The target was VSH-1 protein from Brachyspira. Its site was a largely hydrophobic surface formed by helices and an adjoining loop, with several charged residues among them.

Target sequence: MYIYEPDLNYFKSIFTMFDYDNMDLDFIESQLKNYTLQFRKTILNMNYTEPTEENKLPYIAIKNYICYEVARLLTVNFVSNSDLINFIRNESLRLKELAIKDLSAFISGDLSYESVRLDGDIRKP

Starting sequence of the 67-residue minibinder: SIPLDKYRPFFTPEEMDFLYAAEAKANEFRREAADGSSSDAERKRYIKDAGYLIGIIYLMIGPYENQ

Folding the sequences together gives this model.
């Protein structure tokens, strides 16, 4: 598992509103892996090196953005319950906004890498 | 450079500002890595940080690359 890779338990901890007992968990896990590998393949194909704990960038932001993309994909497949769709979209957007805010603060020099890593979860201040 | 302007319809203005800033910062890190005054450790770190930002950009625009 890569340092920036969300696992299923991490995803479930954010998106608690999904009915996981009636969902294809293997599909969710495969999509989390696929987005992770796409990120890794992109940087390696451009002759960069993959992120490590030594990076100043908050790798939690990548985990959160991957979770956002998978949640968005799952929402596209829900067609019958508009209230649930809207709730999932709002949580997805909040997670995306949090990831972008942390990355933007890092780019400007306002966010320390150390404060993002205290709990390993950006949602725990 | 990455043709970020074509993705403007898919993102908020705030998200577009982030994409431009991330690319600019990645380019800065690459210039610092090429600077003759940078140590080997600094150069490796700059390349890792630049790659991280480029990877984030492509993670964001990837769903729309063929639009």
């Amino acid at each position: 598992m890569y340092i920036y890779e969300p696992d299923l338990n991490y995803f479930k901890s954010i998106f608690t509103m999904f009915d996981y007992d009636n969902m294809d968990l293997d599909f969710i896990e495969s999509q989390l892996k696929n987005y992770t590998l796409q990120f890794r393949k992109t940087i390696l194909n451009m002759n960069y090196t993959e992120p490590t704990e030594e990076n100043k960038l908050p790798y939690i932001a990548i985990k959160n953005y991957i979770c956002y993309e998978v949640a968005r994909l799952l929402t596209v497949n829900f067609v019958s319950n508009s209230d649930l769709i809207n709730f999932i979209r709002n949580e997805s957007l909040r997670l995306k906004e949090l990831a972008i805010k942390d990355l933007s603060a890092f780019i400007s020099g306002d966010l320390s890498y150390e404060s993002v890593r205290l709990d390993g979860d950006i949602r725990k201040p | 450079s990455i043709p970020l302007d074509k993705y403007r319809p898919f993102f908020t203005p705030e998200e577009m500002d982030f994409l431009y800033a991330a690319e600019a910062k990645a380019n800065e890190f690459r210039r610092e890595a090429a600077d003759g005054s940078s140590s080997d450790a600094e150069r490796k770190r700059y390349i890792k940080d630049a790659g991280y930002l480029i990877g984030i950009i492509y993670l964001m625009i990837g769903p729309y690359e063929n639009q």

All structures and binding effects here were computed rather than measured, and they may be mistaken.

The binder initially made most of its contacts through helix 3. Its K48, D49 and Y52 met the target loop spanning Y48 to P58, while L53, I54, I56, Y58, L59 and M60 lay against the target's helices. From helix 2, F18 covered target I100, L103 and I107, and E15 formed a salt bridge with target K96.

The first candidate, G51→L in helix 3, was predicted to be strongly deleterious. The glycine had only grazed target I43 and Y48, and with leucine the binder could no longer be placed reliably. The helix may have passed too close to the target there to accept that side chain.

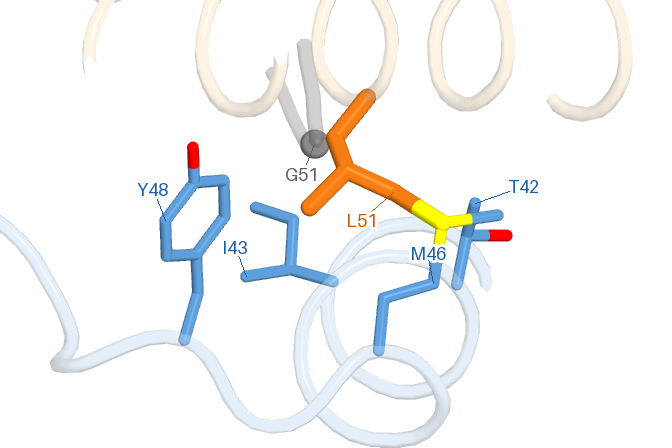
G51→L near target T42, I43, M46 and Y48, with the old side chain in gray, the new one in orange and target residues in blue. Only one of the repeated predictions is pictured each time, with dashes for its possible hydrogen bonds; some don't hold up in repeat predictions, and the text doesn't count them.

K48→E, D49→L and Y52→I, all in helix 3, were together predicted to be strongly beneficial. E48 gave up the lysine's salt bridge to target E54, but lay against P51 and hydrogen-bonded to N55 and the T52 backbone. L49 traded a hydrogen bond with target N55 for packing against F106 and Y113, aromatic partners well suited to leucine. I52 kept only target P58 of the tyrosine's partners. This comparison could not divide the credit, and all three edits entered the working design.

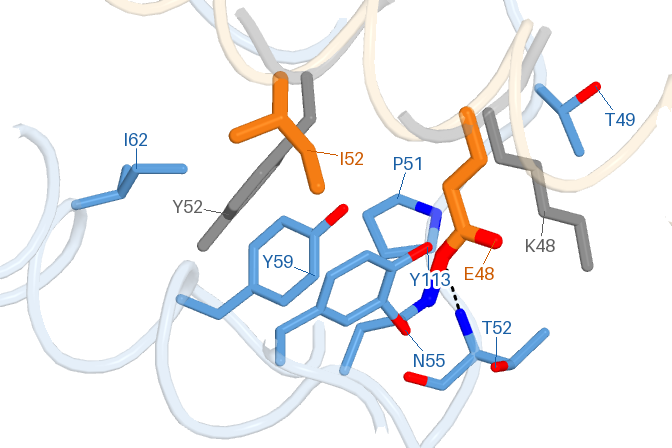
Y52→I and K48→E among target T49, P51, T52, N55, Y59 and I62.

The prediction for F18→R in helix 2, with I52→W and I56→L in helix 3, was strongly deleterious. Tryptophan reached beyond target P58 to P51, L57 and I62, but R18 lost target L103 and I107, and L56 lost target Y65. The binder also shifted, and its E48 lost the hydrogen bond to target T52. Putting a charge on the hydrophobic patch beneath F18 was one plausible cost.

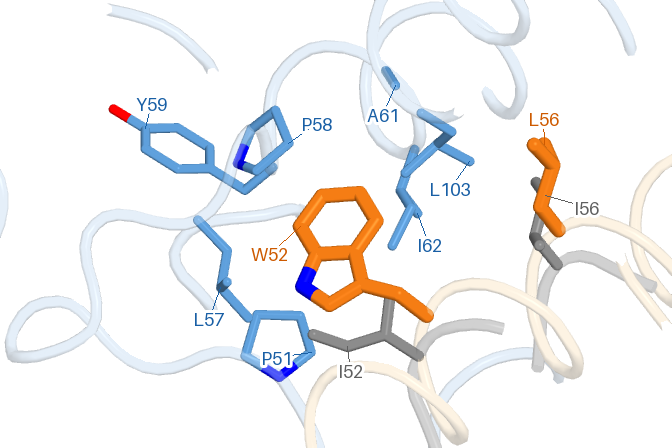
I52→W and I56→L with target P51, L57, P58, I62 and L103.

Combining L49→K, L53→K and L59→Q was predicted to be highly deleterious. These helix 3 leucines had between them covered target Y65, F106, I107 and Y113, and no dependable binding mode emerged without them. Charged and polar replacements were probably hard to bury on that surface.

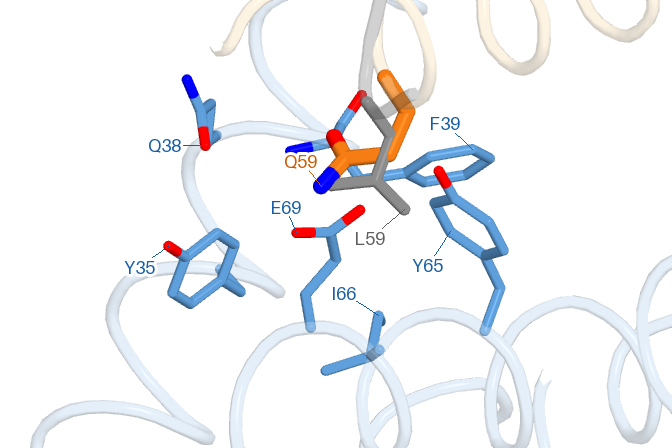
L59→Q near target Y35, F39, Y65, I66 and E69.

A candidate carrying L53→M, I54→M and I56→Y was predicted to be strongly deleterious. L53 had rested on target F106 and I107, I54 on target M46 and Y48, and I56 on target Y65 and L103. The new complex was too uncertain to interpret, though the result suggested that shape mattered here as well as hydrophobicity.

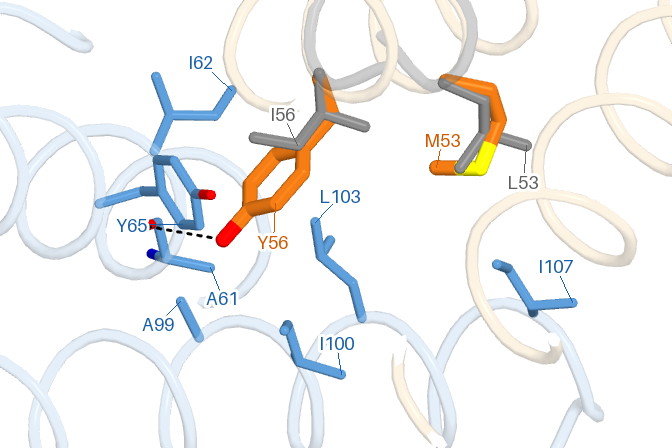
I56→Y and L53→M beside target I62, Y65, L103 and I107.

I52→Y, a return to the starting residue, was predicted to be beneficial. Where isoleucine had met only target P58, tyrosine nestled among Y4, F39, P51, L57, P58, I62, L103 and F106 and hydrogen-bonded to the P58 backbone. A ring with a polar tip seemed to suit this pocket, outweighing the loss of binder E48's bond to target T52 and binder I56's contact with target Y65. Y52 joined E48 and L49 in the working design.

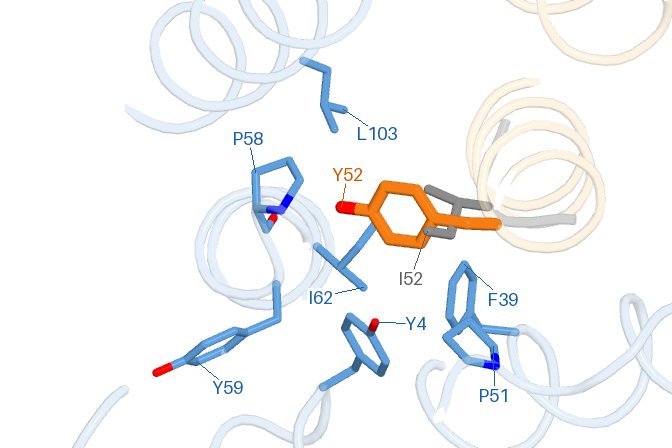
I52→Y amid target Y4, F39, P51, P58, I62 and L103.

On helix 2, F29→W was predicted to be essentially neutral. Phenylalanine had just brushed target D110, whereas tryptophan leaned on F106. Binder E48 regained its bond to target T52, but binder I47 and L49 lost target T49 and L57, respectively. The changes may have cancelled out, and the working design kept F29.

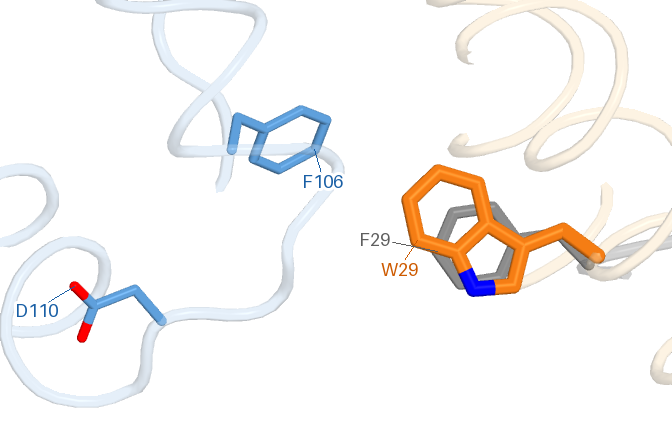
F29→W next to target F106 and D110.

Adding a methyl group to helix 3 through G55→A was predicted to be deleterious. Alanine pressed against target F39 and T42, which glycine had scarcely reached, and binder M60 gained target I100. However, binder R30, I47 and L49 lost contacts with the target loop, so the methyl may have kept the helix from seating closely.

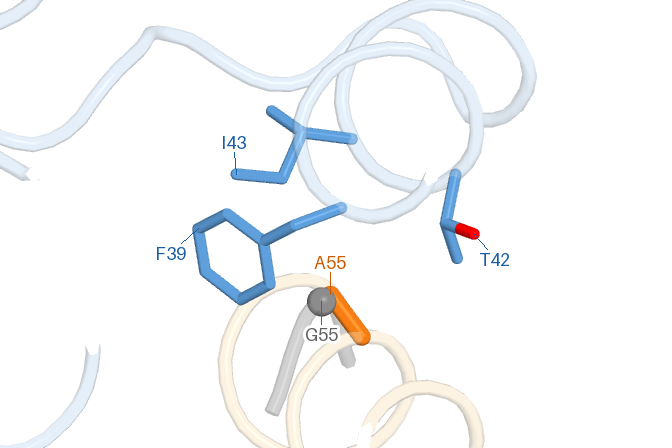
G55→A opposite target F39, T42 and I43.

The charge reversal E48→K was predicted to be deleterious on its own. Glutamate had lain against target T49 and P51. Lysine kept T49 but exchanged P51 for N55, and neighbouring binder I47 lost its contact with target T49. This isolated a preference for glutamate, perhaps through its fit against the loop, since it had no salt bridge to lose.

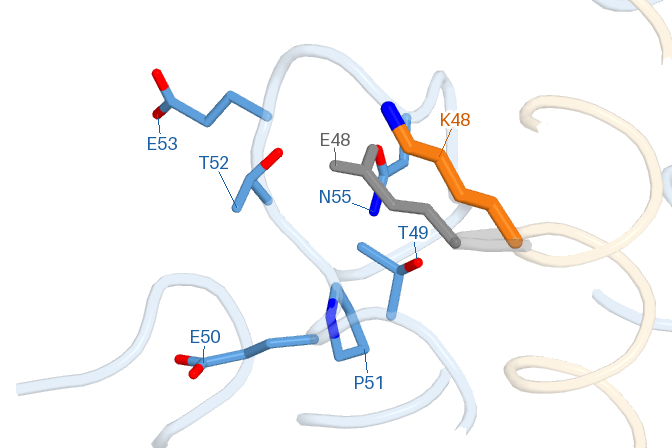
E48→K along target T49, E50, P51, T52 and N55.

When E48→K came with L49→D and G62→A, the set was predicted to be strongly deleterious. K48 formed a salt bridge with target E54, D49 kept target F106 but lost L57, and A62 skimmed target Q38. Elsewhere, binder Y52 lost target F106 and binder L59 lost target I66. A carboxylate against an aromatic ring was a plausible penalty, although its share could not be separated.

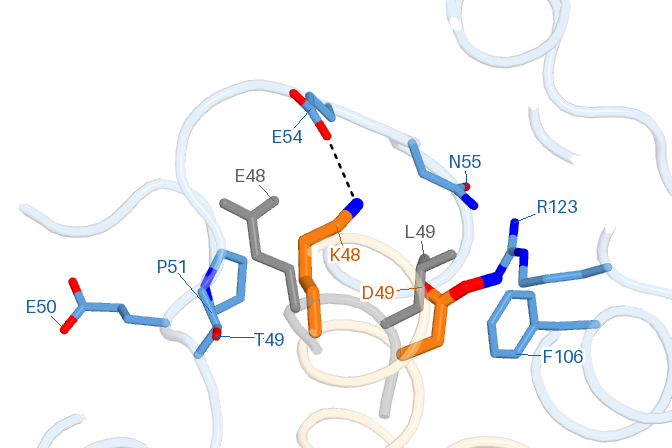
E48→K and L49→D with target T49, P51, E54, N55 and F106.

F11→R, in a binder loop, was predicted to be severely deleterious. Phenylalanine had made only glancing contact with target Y65, and arginine found no lasting partner, so direct contacts explained little. The binder shifted, and its I47 and L49 lost contacts with the target loop. F11 may have supported the binder's own fold.

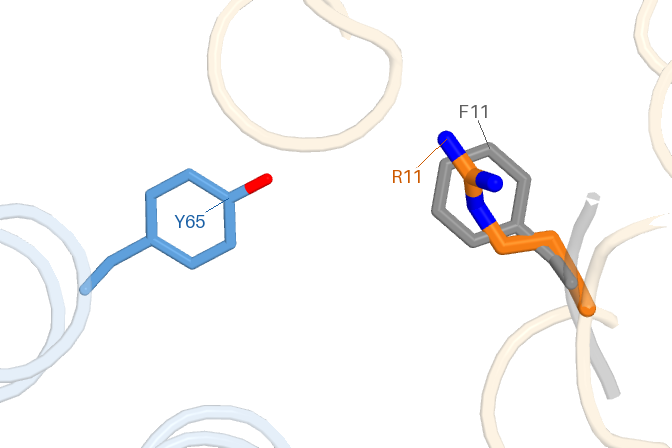
F11→R near target Y65.

Placing a ring on helix 3 with G51→F was predicted to be deleterious. Phenylalanine reached target M46 in place of glycine's faint contacts with I43 and Y48, while binder R30, I47 and L49 lost target Y48, T49 and L57, respectively. G55→A had caused the same losses, again suggesting that added bulk disturbed the seating of the helix.

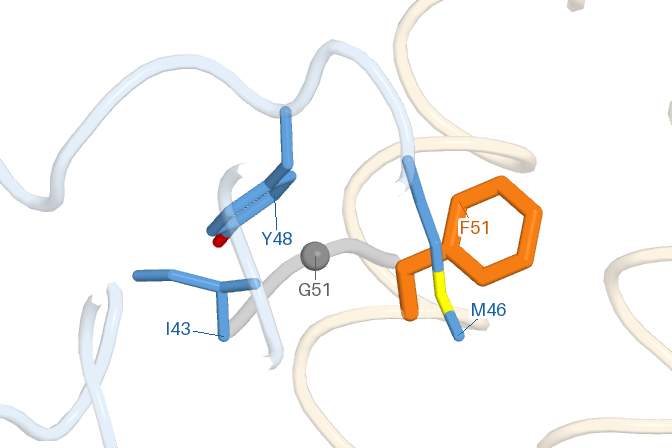
G51→F beside target I43, M46 and Y48.

Together, F29→W, E48→K and G62→A were predicted to be strongly deleterious. W29 again met target F106, but K48 hardly engaged the target loop and A62 only grazed target Q38. Binder Y52 lost its hydrogen bond to target P58 and its contact with L103, and binder L59 lost target I66. That loss of I66 appeared in both candidates containing A62, which cast some suspicion on the alanine.

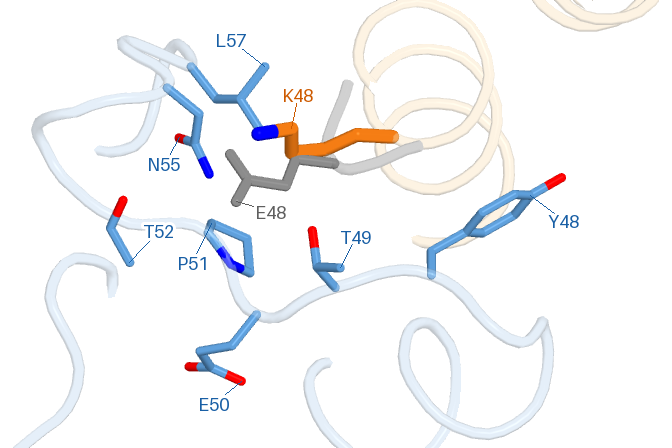
E48→K among target T49, P51, N55 and L57.

For F11→I, E48→D and L53→Y, the predicted effect was highly deleterious. No reliable complex was obtained, leaving the cause open. The shorter acid might have missed target T49 and P51, tyrosine might have crowded target F106 and I107, or isoleucine might have unsettled the binder loop.

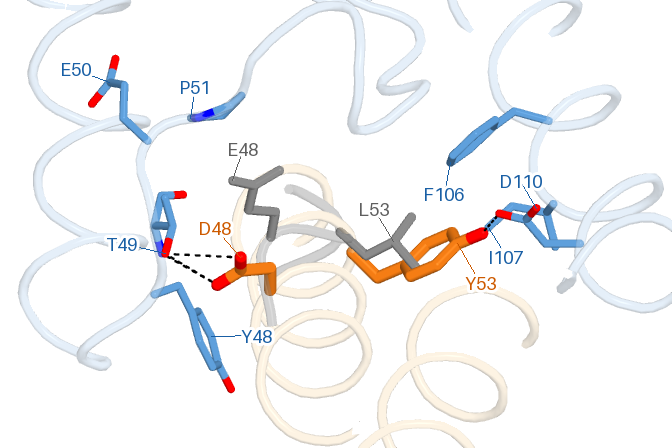
E48→D and L53→Y with target T49, P51, F106, I107 and D110.

Y52→R alone was predicted to be strongly deleterious. Arginine kept target P51 and both touched and hydrogen-bonded to Y59, but gave up the rest of the tyrosine's pocket, including the bond to the P58 backbone. A flexible, charged chain was apparently a poor substitute for the ring in such nonpolar surroundings.

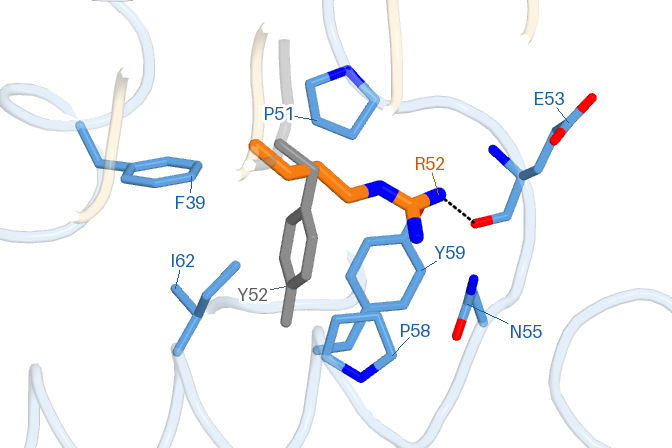
Y52→R amid target F39, P51, P58, Y59 and I62.

The helix 2 edits A21→L and R30→Y, made with Y52→M, were predicted to be strongly deleterious. L21 made firmer contact with target I107, but Y30 lost the arginine's packing against target Y48. M52 reached target P58, Y59, I62 and F106 without the backbone hydrogen bond, so an incompletely satisfied pocket may have contributed.

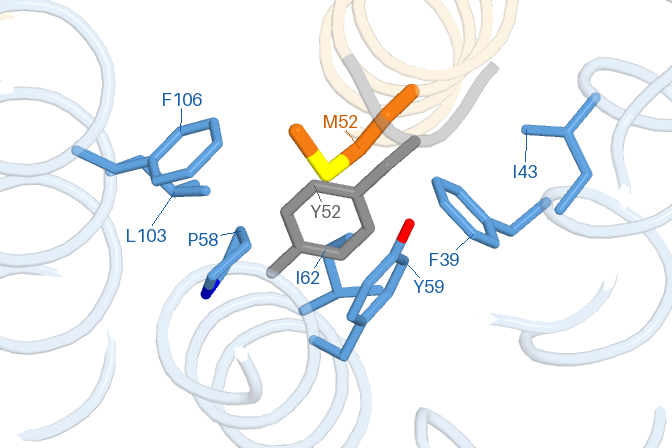
Y52→M among target F39, P58, Y59, I62, L103 and F106.

The best design overall was the working design produced by I52→Y. It differed from the start only by K48→E and D49→L, a pair predicted to be strongly beneficial, and its interface was modelled with confidence.

Final sequence: SIPLDKYRPFFTPEEMDFLYAAEAKANEFRREAADGSSSDAERKRYIELAGYLIGIIYLMIGPYENQ

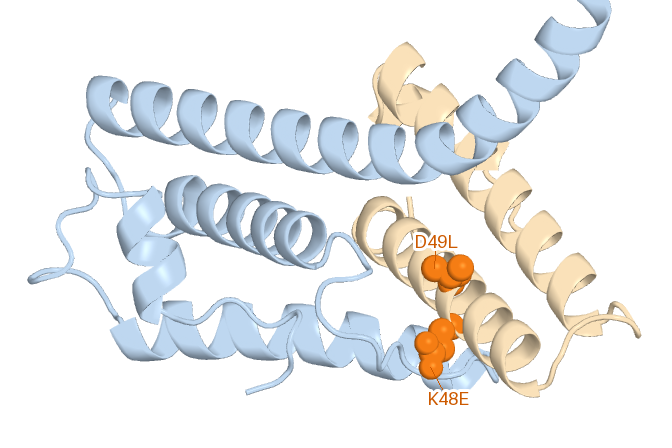
The whole final complex, with the target in pale blue, the binder in pale orange and the changed side chains, E48 and L49, as orange spheres.

Against this target, the predictions favored a closely seated helix 3 anchored by Y52, with its ring in the hydrophobic pocket and a hydrogen bond to the backbone of target P58. They preferred glutamate to lysine at binder position 48, beside target T49 and P51. Leucine at 49 appeared to suit target L57 and F106, though it was never edited alone.

The favored interface also kept hydrophobic side chains at binder F18, L53, I54, I56, Y58, L59 and M60, with binder R30 against target Y48 and salt bridges from binder E15 and K25 to target K96 and D110. Support for those positions came only from modelled contacts or combined edits. The predictions argued for keeping G51, G55 and F11, against arginine at 52 and, less specifically, against adding charge to the binder's hydrophobic face. An extra local contact was generally not favored when it came at the expense of packing along the target loop.